User: The patch of phosphatase yihX that this small helical binder has to cover is chemically mixed: oily side chains, acids, bases and exposed backbone lie close together. One surface has to suit them all. Here are the two chains.

Target, phosphatase yihX: MNDTQHIDTIVFDLGGVLIDWNPRHLYRKIFNDEVEMERFLTEVCNSEWNEQQDAGRPWTEGVAEAIKQHPHYEAEIRAYHERWPETLNGAIDDTVSLLEALKRSGIRLLALTNWSNETFHFAEEQFPFLTQFEGILVSGYERLAKPDPRIFNLLIERYHLTPQRTIFIDDSLHNVEGARNVGLHALQFTDAQKLKQDLIALGVKFD
Binder, starting design: DDLFDDDDDDDDDRRRRRRRRLYREFFRAQRAMQDIFYLLYERLRENGISDEEAREIVRAFRELFHDLLARAFERELRRIE

Computed backbone of the complex, before any changes:
Amino acid sequence: MNDTQHIDTIVFDLGGVLIDWNPRHLYRKIFNDEVEMERFLTEVCNSEWNEQQDAGRPWTEGVAEAIKQHPHYEAEIRAYHERWPETLNGAIDDTVSLLEALKRSGIRLLALTNWSNETFHFAEEQFPFLTQFEGILVSGYERLAKPDPRIFNLLIERYHLTPQRTIFIDDSLHNVEGARNVGLHALQFTDAQKLKQDLIALGVKFD
Amino acid sequence: DDLFDDDDDDDDDRRRRRRRRLYREFFRAQRAMQDIFYLLYERLRENGISDEEAREIVRAFRELFHDLLARAFERELRRIE
């Protein structure tokens, strides 16, 4: 049985870690006033609403619900679905370089992302580096989302992970805490250089 | 040189569509095989293989599948380019 300090698997979040996803990439094209844009993103198409799609709610249902509650924003709400790919602004290149170095070292690589099953194909089509993962667990397909312990336990079971030999990487502290609560090592992502230092401190080697 | 003639200039969109389909098929295949690996694990356990040995066997097959899929994908990607 391997030492608990020997890391054999790294699990990456995608948005905010490897992929530059932000609804503001779309909504700065729609709103002239940043204050109004931020109010829209905090009060209308906010994180809680978006997380329902990440957990598998159909976009047609989510859009209809938001319009019902905020009819004056119908066009802006529809844009989130109809122009969804504009929320992507490319890869986070420094993190992708780190992923590629990890792949060359032979460590197992997986991804665990909160993402709608209806829109994940945009990432699959745009980001070739995703093929470097042994598998990608997408919340919308599973109808479970981080930080719910059930999605972390599903990841462990499906890929037969040893939690004490696995590092989970996410930019959300709640998701990091969720992973730790099921026994995974977890690191809060801020940037690729900090991530590299943290991985080295946990004994991960880069070649 | 009819295979590389001027009618390919209008097919950049066709090439992009083929590339997108290839990526979709890669990820669809990867996702579909997880059910098979789960069933393999269960069959091993039903036949008295320990949890740890069953996990090691399934992991080995998953790694092989990923390698084979990646090689097939790279070959098809080169044909598009």

Which parts of the binder face what?

Reply: Two binder helices do the work. On helix 1, F26 and F27 meet the target's T131, with F27 also reaching E124, L130 and I136. Q30 hydrogen-bonds to the backbone of the target's F133 and E134, and R31 pairs with E124. On helix 2, R59 and R62 lie near the target's R108, and H66 near E134. Everything here is computed, structures and outcomes alike; none of these binders has been made or tested. The starting design is the first incumbent.

User: Take F26I, then. F26 packs against the target's T131 from helix 1. Does a branched aliphatic side chain do the same job?

Reply: Not according to the model: a large predicted loss, so the incumbent stays. The candidate has no reliably placed interface, so no new contacts can be read. I26 is still oily but has no aromatic ring, which may be what this spot misses.

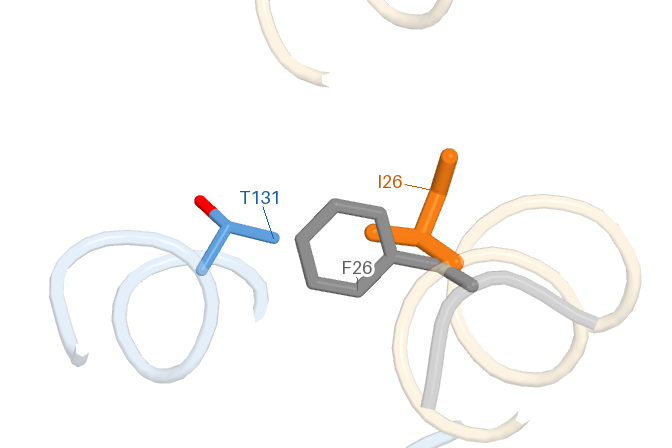
Close-up of F26I, with the old side chain gray, the new one orange and the target's T131 blue. The close-ups each come from a single predicted structure, whose polar contacts are dashed; the text goes by what most predictions agree on, which may be fewer bonds.

User: And E56A, on helix 2? E56 has no lasting contact with the target.

Reply: No predicted change to speak of, and the incumbent is kept. A56 touches nothing on the target either, which probably explains the indifference.

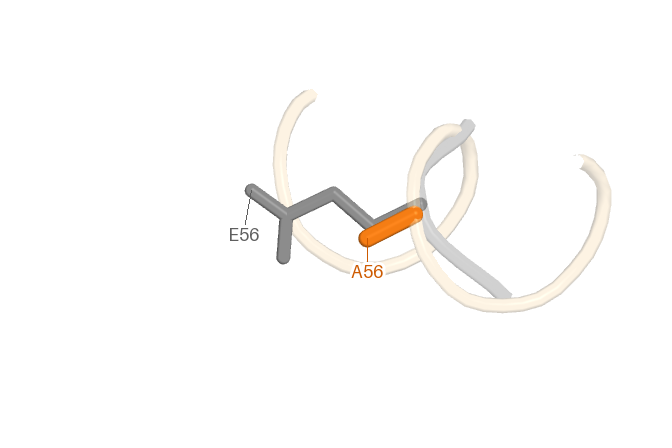
Close-up of E56A, where no target residue is near enough to be drawn.

User: The next candidate combines Q30W, R55Q and V58Y. Q30 holds the backbone of the target's F133 and E134 and packs on G135, while R55 and V58 both pack on H160.

Reply: That brings a large predicted loss, and the incumbent survives. The new side chains have no trustworthy placement. W30 cannot replace the amide of Q30, a plausible part of the problem, but three edits moved together and the blame can't be divided.

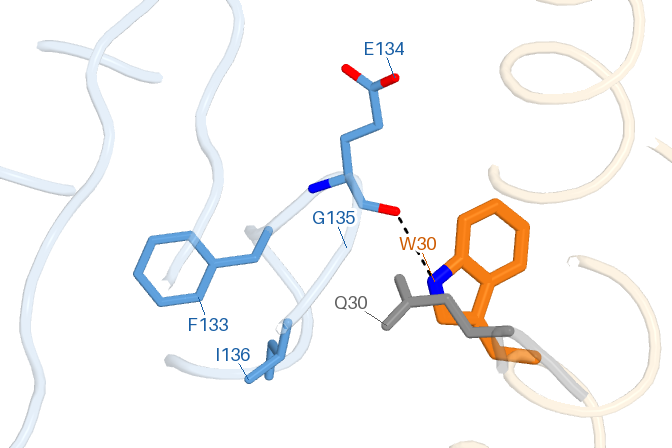
Close-up of Q30W beside the target's F133, E134, G135 and I136.

User: What about D9N, A70L and E81Q together? D9 is on helix 1, A70 on helix 2 and E81 at the chain's end, and none of them has a steady target contact.

Reply: A predicted gain, so this candidate becomes the incumbent. L70 now packs on the target's T131, while N9 and Q81 still touch nothing. Nearby, H66 gains a hydrogen bond to T131's backbone and packing on Q132 and F133. The larger oily side chain at 70 is a likely contributor, though the three edits were not separated.

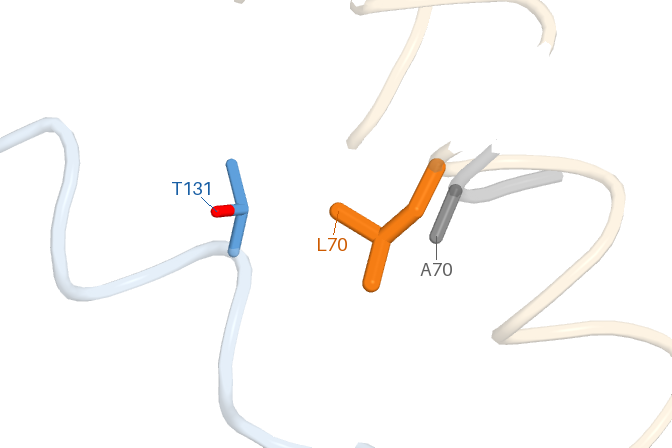
Close-up of A70L beside the target's T131.

User: If L70 packs on T131, would a ring pack better? The edit is L70F alone.

Reply: It comes out as a large predicted loss; L70 stays. F70 still packs on T131, but H66 loses its packing on the target's Q132 and F133 and its hydrogen bond to F133's backbone. The bulkier ring may disturb that neighbor.

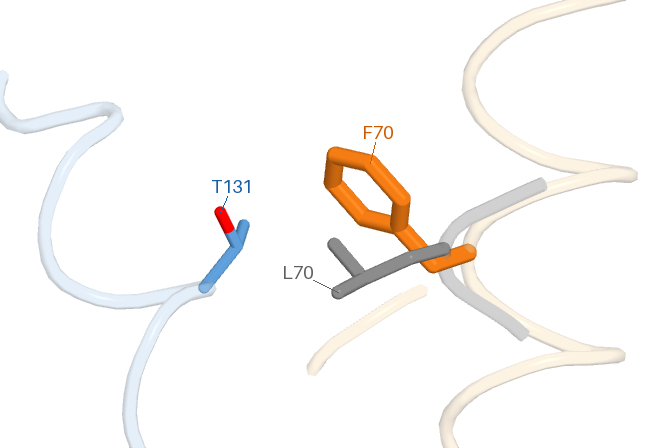
Close-up of L70F beside the target's T131.

User: Now Y23M, F27R and H66T. Y23 packs on the target's P128 and T131, F27 on E124, L130, T131 and I136, and H66 packs on Q132, F133 and E134 while hydrogen-bonding to the backbone of T131 and F133.

Reply: A large predicted loss, with the incumbent unchanged. No dependable pose emerges. R27 would put a charge where F27 meets oily L130 and I136, a reasonable suspect, but the other two edits could matter as much.

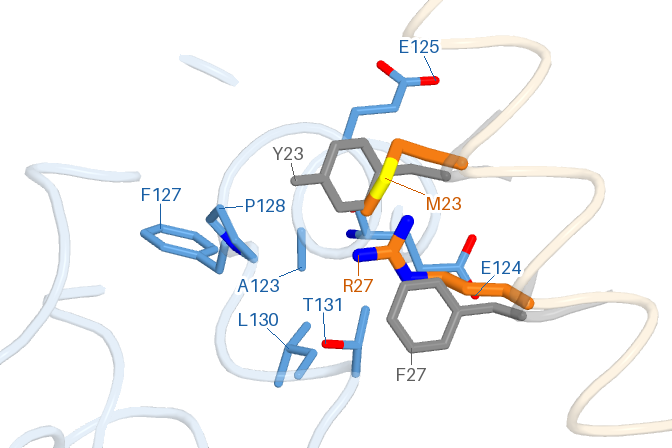
Close-up of Y23M and F27R, laid onto the earlier design's pose, near the target's E124, P128, L130 and T131.

User: Then F26V, R59E and F73V. F26 and F73 each pack on T131, and R59 packs on the target's R108 despite the like charge.

Reply: Again a large predicted loss, and nothing is carried forward. The new interface can't be read with confidence. E59 has the charge to attract R108, so that pairing doesn't explain the result; losing two aromatic rings beside T131 might, though the edits are not isolated.

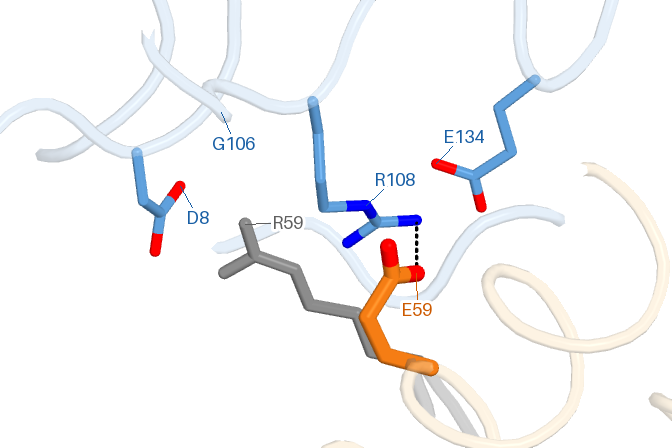
Close-up of R59E near the target's D8, G106, R108 and E134.

User: How about F27M, Q30F and Q34N? F27 and Q30 have the contacts you described, with Q30 now also packing on E134. Q34 packs on the target's R158 and Y159 and hydrogen-bonds to Y159.

Reply: The model gives a large predicted loss, so the incumbent holds. The candidate's contacts are too uncertain to list. F30 has no polar group to offer the exposed backbone, which may hurt, but the share owed to each edit is unknown.

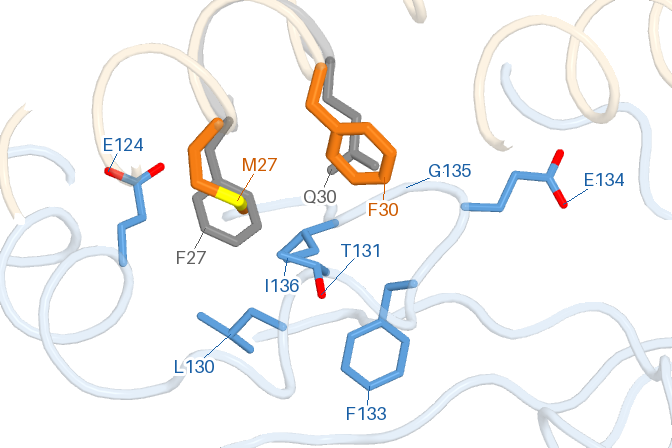
Close-up of F27M and Q30F near the target's E124, L130, T131, F133, E134, G135 and I136.

User: Next come Y23G, F37S and H66L. F37 only grazes the target's H160; Y23 and H66 are as before.

Reply: This too is a large predicted loss, leaving the incumbent in place. The model settles on no clear interface. G23 has no side chain to cover P128 and T131, and L66 cannot hydrogen-bond through its side chain; either could contribute.

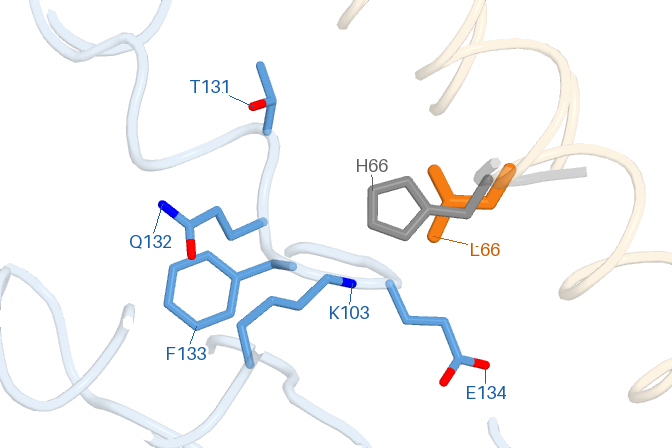
Close-up of H66L near the target's K103, T131, Q132, F133 and E134.

User: Try R31Y, Y38F and L70Y. R31 forms a salt bridge with the target's E124 and packs on Y141, Y38 hydrogen-bonds to E157 and packs on H160, and L70 packs on T131.

Reply: Another large predicted loss; the incumbent remains. Y31 only brushes E124 and I136, F38 touches nothing steadily, and Y70 keeps T131. R55 also loses a hydrogen bond to the target's T162. Giving up the positive charge opposite E124 is one likely cost among three edits.

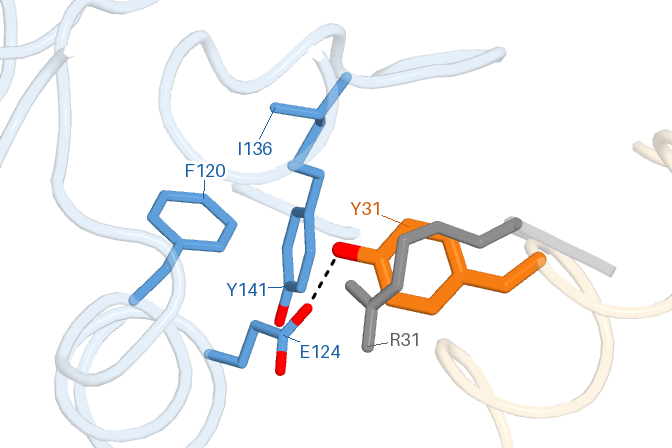
Close-up of R31Y near the target's F120, E124, I136 and Y141.

User: And Y38H by itself? That removes the same tyrosine.

Reply: The predicted effect is about nil, so the incumbent is retained. H38 has no steady target contact, and both R55's hydrogen bond to T162 and H66's packing on F133 disappear. The contacts don't explain why those losses cost so little, but Y38's own contacts look dispensable.

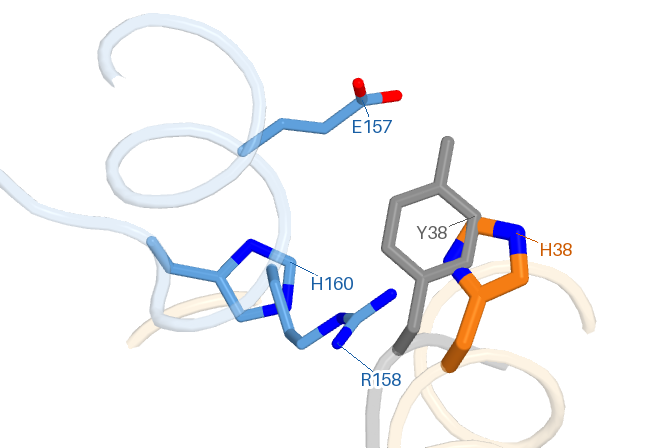
Close-up of Y38H near the target's E157, R158 and H160.

User: Back to position 26, this time with F26E. The old ring packs on T131.

Reply: A large predicted loss, and F26 stays. No firm pose is available for E26. An acid is neither oily nor aromatic, so it probably can't stand in for the ring.

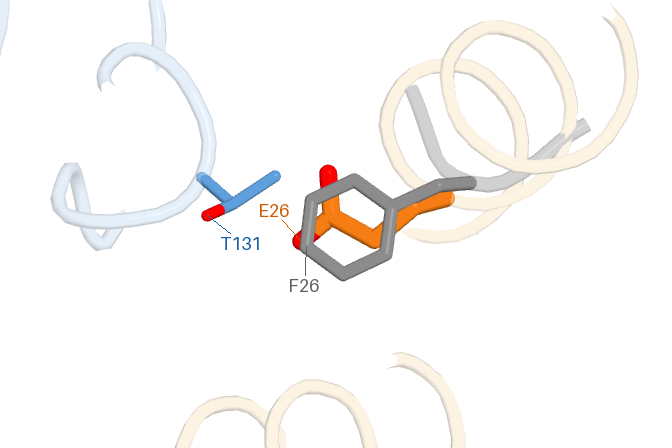
Close-up of F26E beside the target's T131.

User: What of Q30Y, Y41H and V58S? Q30 has its backbone hydrogen bonds to F133 and E134, and Y41 and V58 pack on H160.

Reply: The candidate takes a large predicted loss and is set aside. Y30 keeps E134 but drops F133 and G135, H41 still packs on H160, and S58 scarcely reaches it. F27 loses I136, R55 loses T162 and H66 loses Q132. The smaller, more polar S58 may weaken the cover over H160, but the edits can't be ranked.

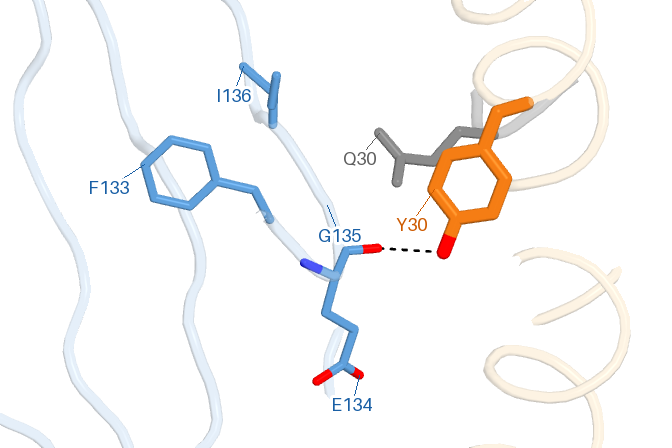
Close-up of Q30Y near the target's F133, E134, G135 and I136.

User: F27L, R55F and R59W are next. F27 covers the oily strip, R55 packs on H160 and hydrogen-bonds to T162, and R59 packs on R108.

Reply: A large predicted loss, with no change of incumbent. The pose is not reliable enough to interpret. Two positive, polar side chains become oily rings and F27 loses its own; any of these could be costly.

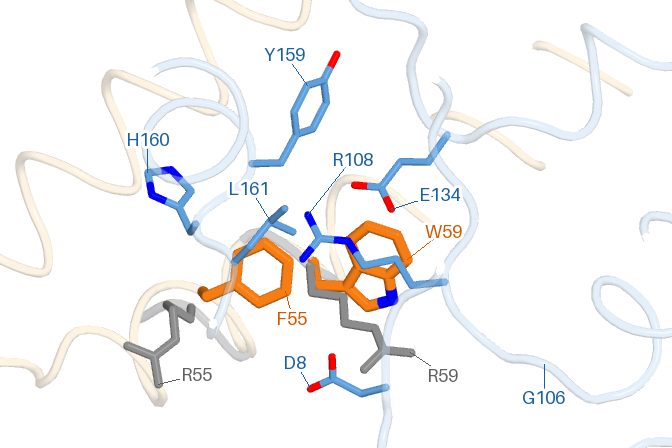
Close-up of R55F and R59W, laid onto the earlier design's pose, near the target's D8, R108, E134, Y159 and H160.

User: Can Q30R, on its own, keep the backbone contacts while adding a charge near E134?

Reply: Only partly, and the result is a predicted loss, though not a large one. Q30 remains. R30 keeps the hydrogen bond to F133's backbone and the packing on E134 and G135, but not the hydrogen bond to E134's backbone. F27 also loses I136, and H66 loses Q132 and F133. The longer, charged side chain probably suits this spot less well than a neutral amide.

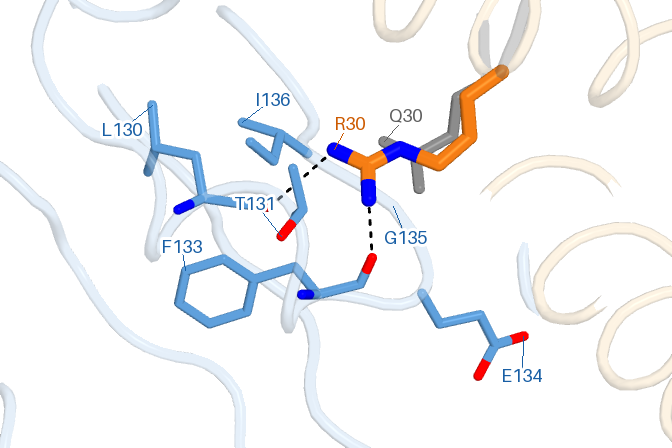
Close-up of Q30R near the target's L130, T131, F133, E134, G135 and I136.

User: Consider R31H, R59Q and H66D: R31 pairs with E124, R59 packs on R108, and H66 spans T131 to E134.

Reply: A large predicted loss, so the incumbent stands. H31 has no steady contact. Q59 hydrogen-bonds to R108 and packs on it, yet D66 sits near E134, acid against acid. That repulsion and the lost E124 pairing are both plausible causes.

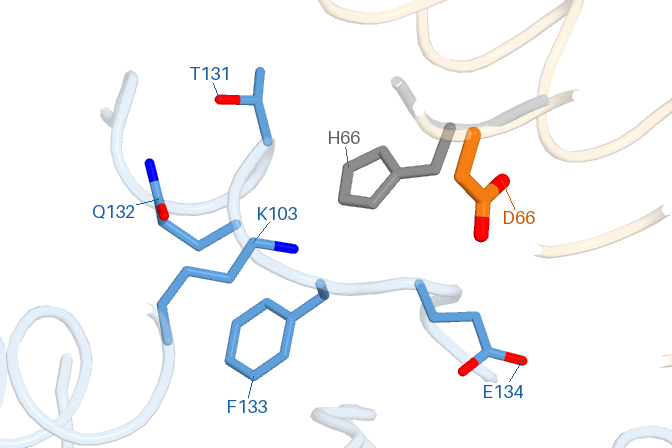
Close-up of H66D near the target's K103, T131, Q132, F133 and E134.

User: Now R62I on helix 2. R62 has a salt bridge with E134, packing on E134 and Y159, and a hydrogen bond to R158's backbone, but it also sits near the like-charged R108.

Reply: A predicted gain, and I62 joins the incumbent. It still packs on E134 and Y159, though the salt bridge and hydrogen bond are gone. F37 now packs on Y159, and R59 gains a hydrogen bond to T9 and one from its own backbone to R108, while Q34 stops packing on Y159. Relief from the charge clash with R108 may outweigh the lost polar contacts.

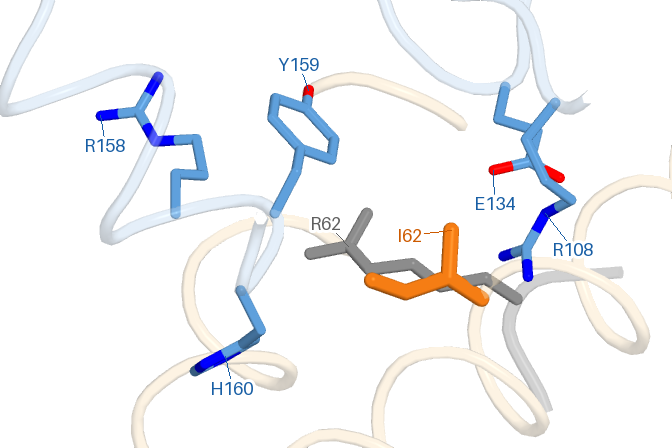
Close-up of R62I near the target's R108, E134, R158, Y159 and H160.

User: Does a polar but neutral residue do as well there? The candidate is F4W, Y23L and I62Q. F4 is in a loop with no steady contact, Y23 packs on P128 and T131, and I62 on E134 and Y159.

Reply: It is a predicted tie, and the incumbent is kept. W4 touches nothing, L23 packs on E125 and P128, and Q62 hydrogen-bonds to R108 and to R158's backbone. Against that, Q30 loses G135, Q34 loses a hydrogen bond to R158, and F37 loses Y159. New and lost contacts may roughly cancel.

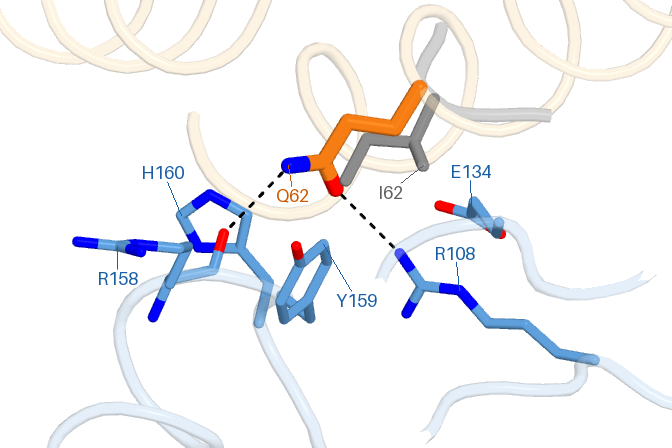
Close-up of I62Q near the target's R108, E134, R158, Y159 and H160.

User: Which design stands at the end, and how does it differ from the start?

Reply: The overall best is the starting design with D9N, A70L, E81Q and R62I, a large predicted gain over the start.

Final design: DDLFDDDDNDDDDRRRRRRRRLYREFFRAQRAMQDIFYLLYERLRENGISDEEAREIVRAFIELFHDLLLRAFERELRRIQ

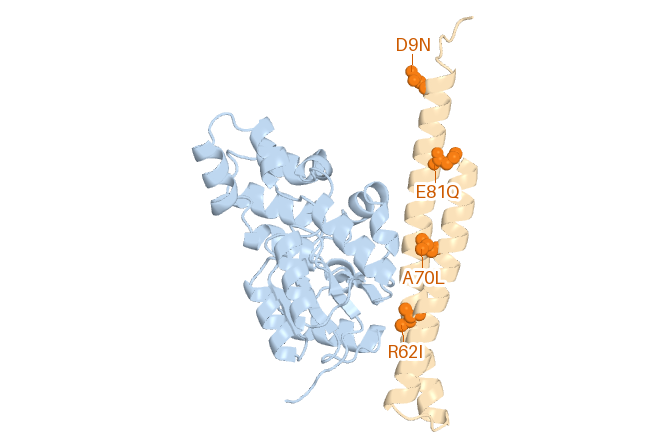
The whole final complex, target pale blue and binder pale orange, with the side chains that differ from the start as orange spheres.

User: So what does this target want from a binder?

Reply: The predictions favor an aromatic ring at 26 against T131: I and E each fail there alone. They favor F27 over the oily strip of L130, T131 and I136, though R, M and L were tried there only alongside other edits. Position 30 wants a neutral amide that can reach the backbone of F133 and E134; R is worse alone, and W, F and Y appear only in losing combinations.

Position 70 favors a mid-sized oily side chain. L arrives with a gain, and F costs heavily even though it still touches T131. At 62, I does better than R near the target's R108, and Q may serve as well, since it ties in company.

With less certainty, because their edits always came in groups, keep R31 opposite E124, R59 beside D8 and R108, and H66 along T131 to E134. An acid at 66 looks especially risky next to E134. Y23 is less clear: M and G sit in losing groups, but L sits in a tie. Positions 38 and 56 look free to vary, at least to H and A.

Above all, avoid trading the rings at 26 and 27 for smaller or charged side chains, crowding 70, or giving up Q30's hold on the backbone.